# Mutating a nanobody against a bacterial UPF0102 protein

Target, UPF0102 protein COY17_04185: MNSTETGRKAETAARVYLEMRGFKILEQNWRRPRCEIDIVASKDGILHFVEVKYRRHDDQGSGLDAITASKLKQMQRSAWFYVDEVKWRGEYVLSAVEIAGPDFVVMGFLENIF

Starting nanobody, numbered sequentially along its chain: QVQLVESGGGLVQAGGSLRLSCGASGTILGDKFVGWYRQASGKQRELVASIISDRNIFYADSVKGRFTISRDNAKNTVYLQMNSLKPEDTAVYYCKAWDVSSDRLGEYWGQGTQVTVSS

Predicted structure:
Amino acid sequence: MNSTETGRKAETAARVYLEMRGFKILEQNWRRPRCEIDIVASKDGILHFVEVKYRRHDDQGSGLDAITASKLKQMQRSAWFYVDEVKWRGEYVLSAVEIAGPDFVVMGFLENIF
Amino acid sequence: QVQLVESGGGLVQAGGSLRLSCGASGTILGDKFVGWYRQASGKQRELVASIISDRNIFYADSVKGRFTISRDNAKNTVYLQMNSLKPEDTAVYYCKAWDVSSDRLGEYWGQGTQVTVSS
Repeated sequence: MNSTETGRKAETAARVYLEMRGFKILEQNWRRPRCEIDIVASKDGILHFVEVKYRRHDDQGSGLDAITASKLKQMQRSAWFYVDEVKWRGEYVLSAVEIAGPDFVVMGFLENIF
Repeated sequence: QVQLVESGGGLVQAGGSLRLSCGASGTILGDKFVGWYRQASGKQRELVASIISDRNIFYADSVKGRFTISRDNAKNTVYLQMNSLKPEDTAVYYCKAWDVSSDRLGEYWGQGTQVTVSS
């Protein structure tokens, strides 16, 4: 399984998890110049711009606290472009899901990380 | 062309059991993540159970311990065994397959099968 296939499976596993939690999935792998969003989802009238992190070993606790300031800025820029493009006027937040191992287990989910 | 077809629905008394089947043509379900959704009258469709792998299965809290998702790759079929059924389990049940080979939203839905649980 190559790294591109693994990434797609991890994003899809995160999508399954979000749907289990009651989210409606609007986009997967949304891209524009200098912008990317792994998953766009909505719940209770709030958009979530979700970063999916994958690691091969599932014997550790969640590592979601390791999002860099640079990555956070990229996520914010991408969220702004999406909101402007689709003319969203409601609330939105940044979120993250960590997926681990060959069975793509969810290790953590952080909402509203900004 | 991909088609998912649910079967096994019907009328059952509370406390009873049903097994739903989702058969597929035009695709291999063993290569997909697969789930069961339900939609009660007047409500939004909700995910009830999903199977990503034999070691990664999710159940909604409302059905955990009563419902079991499984698959038989030789028959290209995914099952939902529903035990200890309650009137609140009454809904149309849908099979869904997530396409894991695409970098865009990819999914297939069945047409649904009615489950009615009488008190």

The site combined a helical stretch of the target, including R8, K9, T12, A13, R15, V16, E19 and M20, with a loop at P102 to F104 and the adjoining strand residue V105. The nanobody met it with all three CDRs and some framework residues. All structures and binding effects here were computed, not measured. Each variant was made from, and compared with, the best design so far.

## G106K

Binder G106, in CDR3, only grazed target R15. Lysine here was expected to reduce affinity, and the starting design was kept. K106 found no lasting partner, and its positive charge may have been unwelcome near the arginine.

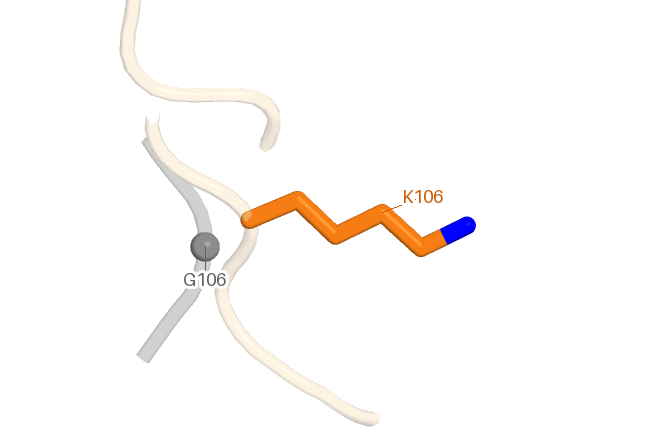
G106K, with no target residue close enough to draw; close-ups show the old side chain in gray, the new in orange and any target residues in blue. Only one of the repeated predictions is pictured each time, with dashes for its possible hydrogen bonds; some don't hold up in repeat predictions, and the text doesn't count them.

## G106L

The same glycine, at the edge of target R15, became leucine. This too gave a predicted loss. L106 made no stable contact, although the backbone of binder S102 gained a hydrogen bond to target R8. Leucine is uncharged, so repulsion could not explain both results, and the contacts left the cause unclear.

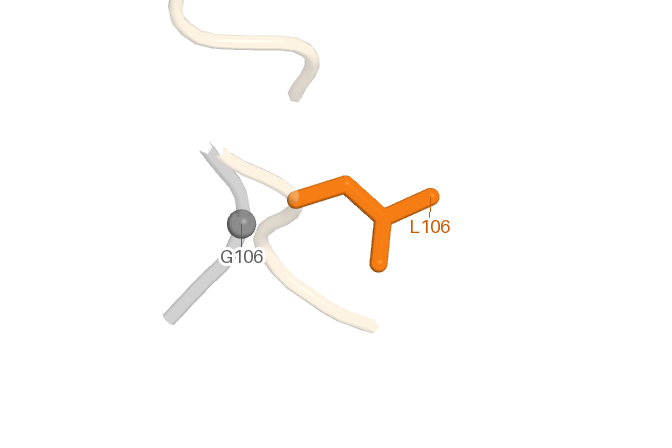
G106L, with no target residue near enough to appear.

## F33W

In CDR1, binder F33 lay against target T12, A13 and V16. Tryptophan was expected to reduce affinity sharply, and the complex could no longer be modelled with confidence. The larger ring system probably did not fit against this part of the helix.

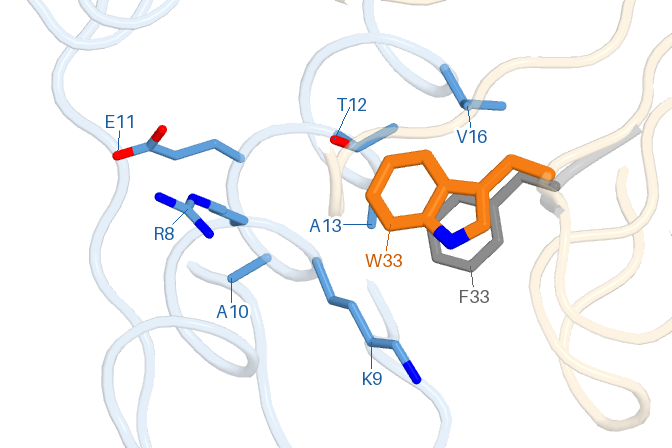
F33W beside target K9, T12, A13 and V16.

## N56H

Binder N56, in CDR2, hydrogen-bonded to the backbone of target D103 and F104. Histidine brought a large predicted loss, with no dependable binding arrangement. Backbone partners demand precise geometry, which an imidazole ring may not reproduce even though it can form hydrogen bonds.

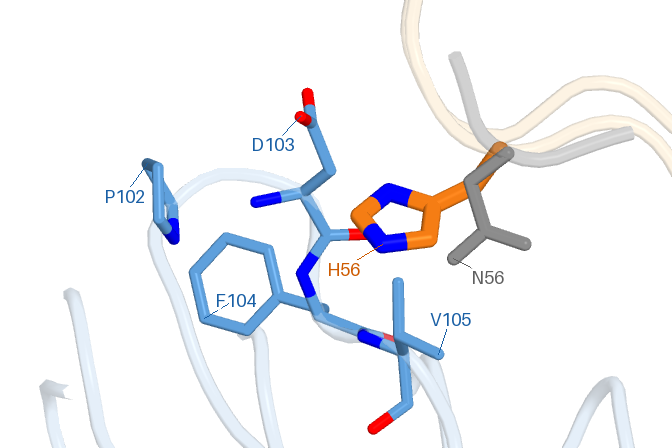
N56H beside target P102, D103, F104 and V105.

## E107F

Binder E107, in CDR3, formed a salt bridge with target R15 while lying near the like charge of target E19. With phenylalanine, predicted affinity fell steeply and the nanobody's placement became uncertain. The salt bridge was apparently worth more than any relief from repulsion.

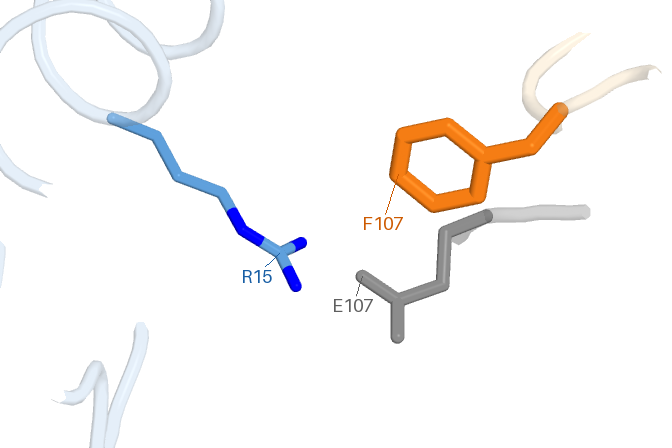
E107F beside target R15.

## F33Q

Glutamine replaced the binder ring that covered target T12, A13 and V16. The result was a large predicted loss and no reliable model of the complex. A flexible, polar side chain presumably covered this largely nonpolar patch poorly. Together with F33W, this suggested that both shape and hydrophobicity mattered.

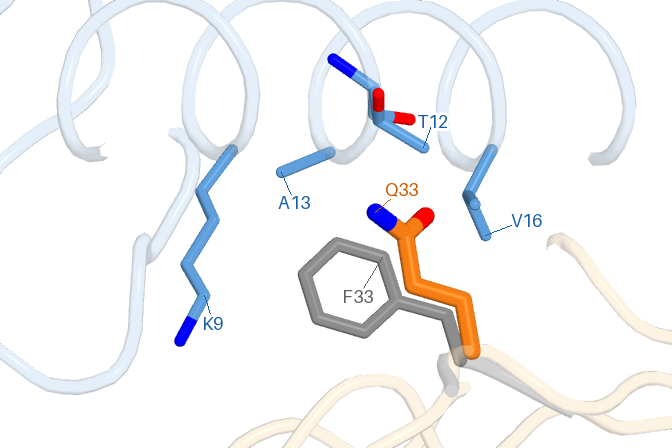
F33Q facing target K9, T12, A13 and V16.

## I52T

Binder I52, in CDR2, rested on target A13 and V16. Threonine was expected to reduce affinity greatly, leaving the binding mode unresolved. It keeps isoleucine's branching but is shorter and carries a hydroxyl, so it likely filled this hydrophobic contact less well.

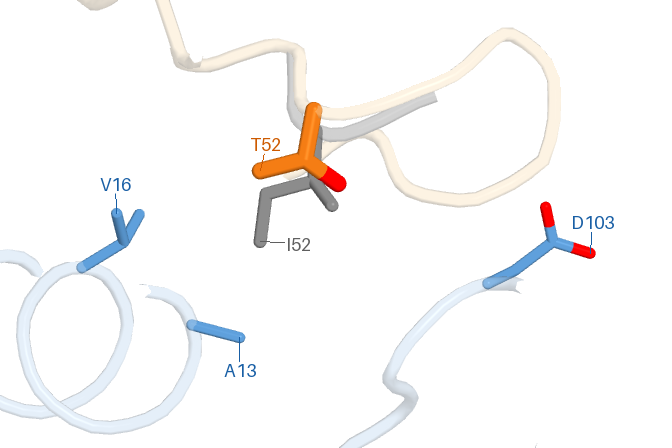
I52T near target A13, V16 and D103.

## N56L+Y59F

Two CDR2 residues changed together: N56, which bonded to the backbone of target D103 and F104, and Y59, which brushed target M20. The pair produced a large predicted loss, with no trustworthy pose. Leucine's side chain cannot make those hydrogen bonds, a plausible cause given N56H, but a contribution from Y59F could not be excluded.

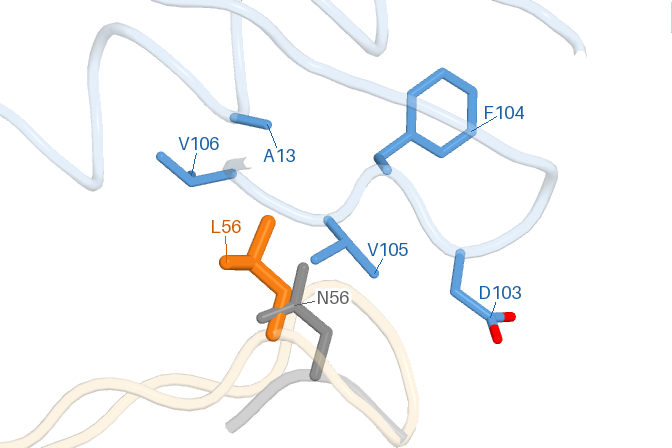
The N56L mutation of this pair, near target D103, F104 and V105.

## F33D+R55S

Binder F33 covered target T12, A13 and V16, while R55, in CDR2, leaned on target D103. Changing both was expected to reduce affinity severely, and no convincing complex emerged. A charged aspartate on the nonpolar patch fitted the earlier sensitivity of position 33, though the effect of R55S could not be separated from it.

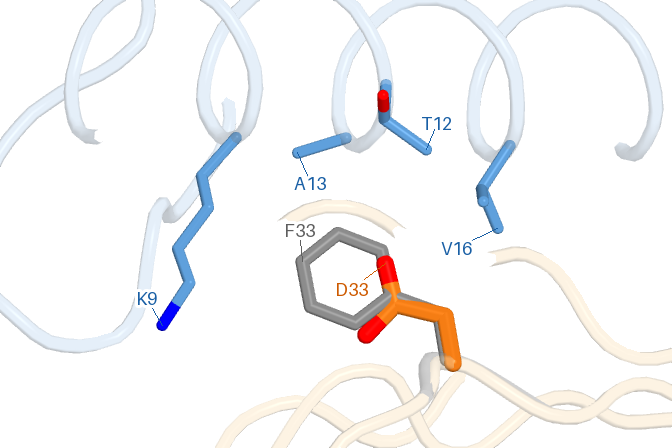
The F33D mutation of this pair, near target K9, T12, A13 and V16.

## S53F

Binder S53, in CDR2, both touched and hydrogen-bonded to target D103. Phenylalanine caused a large predicted loss and left the pose in doubt. It removed the hydroxyl and put a bulky nonpolar ring beside a carboxylate, and either change could have been costly.

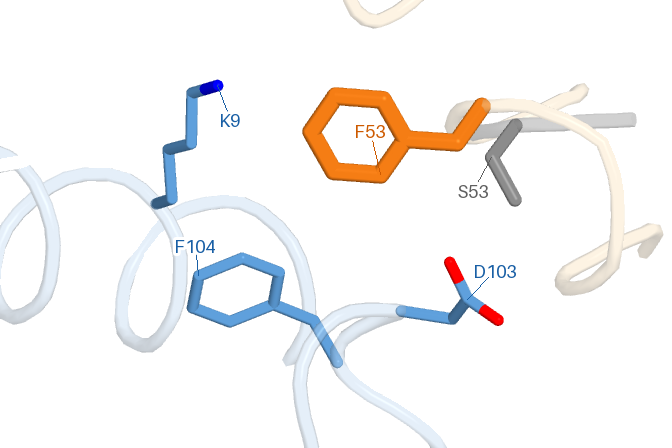
S53F near target K9, D103 and F104.

## I52W

The binder isoleucine on target A13 and V16 was enlarged to tryptophan. Predicted affinity dropped far, and the nanobody could not be placed reliably. Since smaller threonine had also fared badly, the space probably called for a nonpolar side chain of about isoleucine's size.

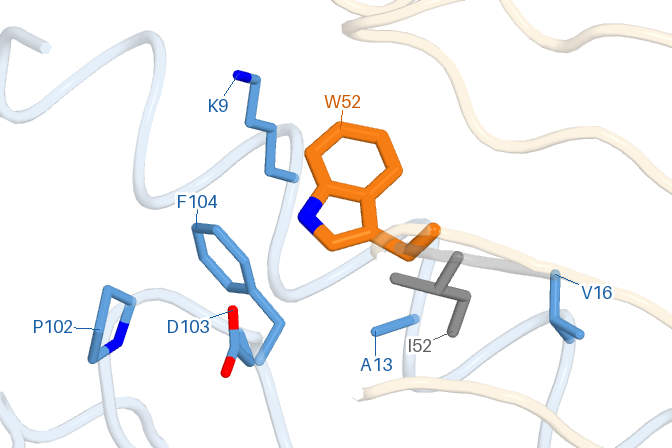
I52W among target A13, V16, D103 and F104.

## W98Y

Binder W98, in CDR3, spread across target T12, R15, V16 and E19 and hydrogen-bonded to E19. Tyrosine was expected to reduce affinity markedly, with no well-defined complex remaining. Although aromatic and able to donate a hydrogen bond, it offers less surface and holds its donor elsewhere, so it probably could not replace the indole.

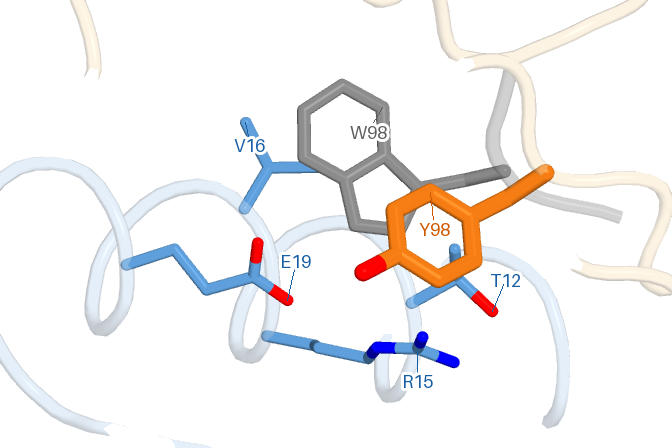
W98Y against target T12, R15, V16 and E19.

## S53T

Binder S53, the hydrogen-bond partner of target D103, became threonine. This was expected to enhance affinity, and the variant became the best design so far. T53 kept both the bond and the packing against that aspartate. No new partner explained the gain, but the extra methyl may have steadied the hydroxyl or improved the fit without the bulk of phenylalanine.

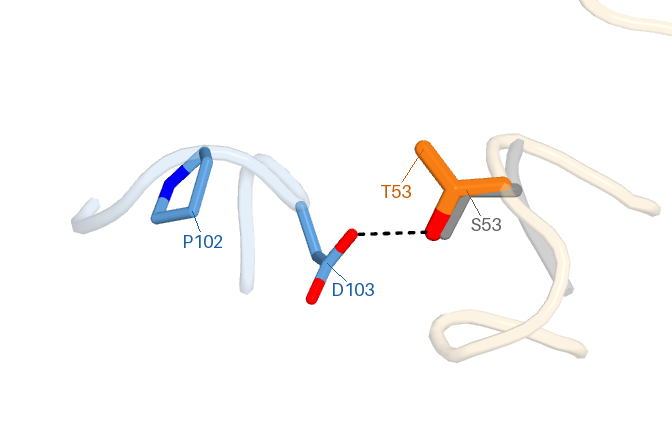
S53T beside target P102 and D103.

## S101T+G106Y

Two CDR3 mutations were added to the S53T design, where binder S101 made only glancing contact with target R8, and G106 with target R15. Together they gave a predicted gain, and both were carried forward.

The backbone of T101 hydrogen-bonded to target R8, whereas Y106 had no consistent target contact. Binder L47, N56 and S102 gained packing on target E19, V105 and E5, respectively. Meanwhile, the binder's own D103 lost a salt bridge to target R8, and binder L105 left target R15 and Q28. These scattered changes suggested that CDR3 had resettled, but neither mutation could be credited alone.

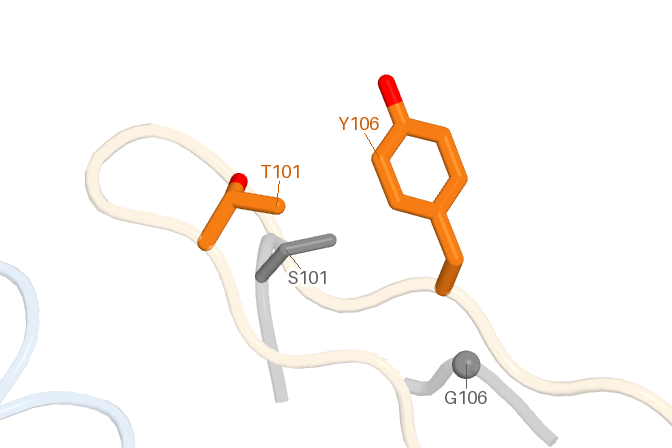
S101T+G106Y, with no target residue close enough to show.

## I52N

In the design carrying S53T+S101T+G106Y, binder I52 contacted target A13, V16 and F104. Asparagine led to a large predicted loss and an undetermined pose. A polar amide likely suited these three nonpolar neighbors poorly, in keeping with a need for hydrophobic packing of the right size.

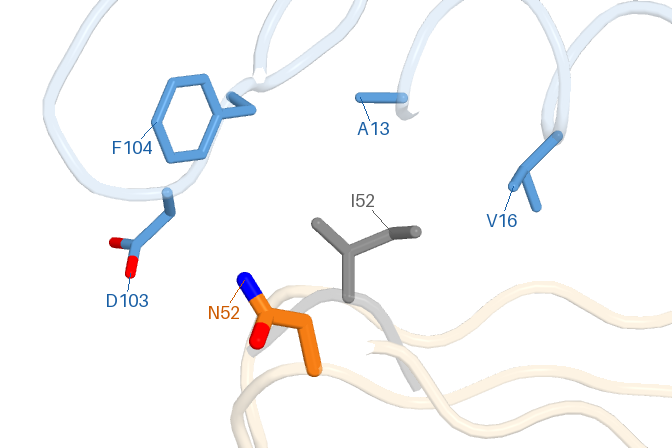
I52N near target A13, V16, D103 and F104.

## E107Q

Binder E107 still formed its salt bridge with target R15. Glutamine was expected to reduce affinity drastically, and confidence in the complex was lost. Because it nearly preserves glutamate's shape, this variant pointed more directly than E107F to the negative charge as the important feature.

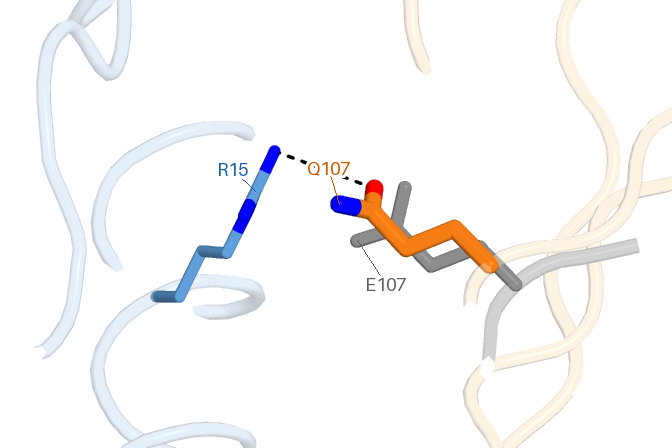
E107Q beside target R15.

## R55N

Binder R55 lay against target D103 without a salt bridge. Asparagine yielded a predicted gain and was kept. N55 packed on the same aspartate, so the contacts did not explain the improvement. A shorter, less flexible side chain may simply have settled more easily against the loop.

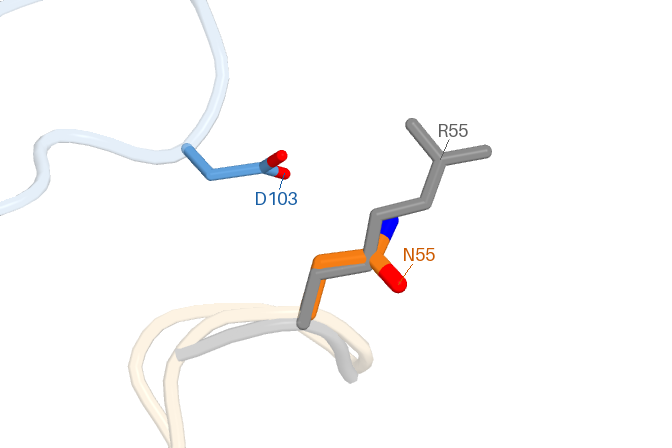
R55N beside target D103.

## The resulting design

The best design overall carried S53T+R55N+S101T+G106Y. It showed a large predicted gain in affinity over the start, with a confidently modelled interface.

Final nanobody: QVQLVESGGGLVQAGGSLRLSCGASGTILGDKFVGWYRQASGKQRELVASIITDNNIFYADSVKGRFTISRDNAKNTVYLQMNSLKPEDTAVYYCKAWDVTSDRLYEYWGQGTQVTVSS

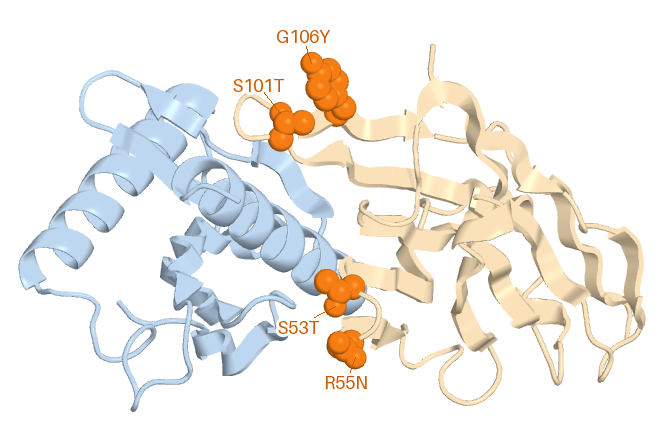
The whole final complex, with the target in pale blue, the binder in pale orange and the side chains that differ from the start as orange spheres.

## What this target wants from a binder

The predictions favored closely fitted hydrophobic cover for the target helix around T12, A13 and V16, supplied by binder F33, I52 and W98. Larger or more polar residues at 33 and 52 were disfavored, as was tyrosine at 98. Binder L47 and F58 extended this cover to target M20, and Y37 hydrogen-bonded to target E19, but these three were never varied.

At the target's D103 and F104, the predictions favored compact polar binder residues: threonine at 53 to bond with the aspartate, asparagine at 55 to pack against it, and asparagine at 56 to bond with the backbone. Phenylalanine at 53 and histidine at 56 were changes to avoid.

Target R15 called for a negative partner at binder 107, where even glutamine was strongly disfavored. Target R8 was engaged by the backbone of binder T101 and S102. The predictions supported T101 and Y106 only as a pair, and argued against lysine or leucine alone at 106.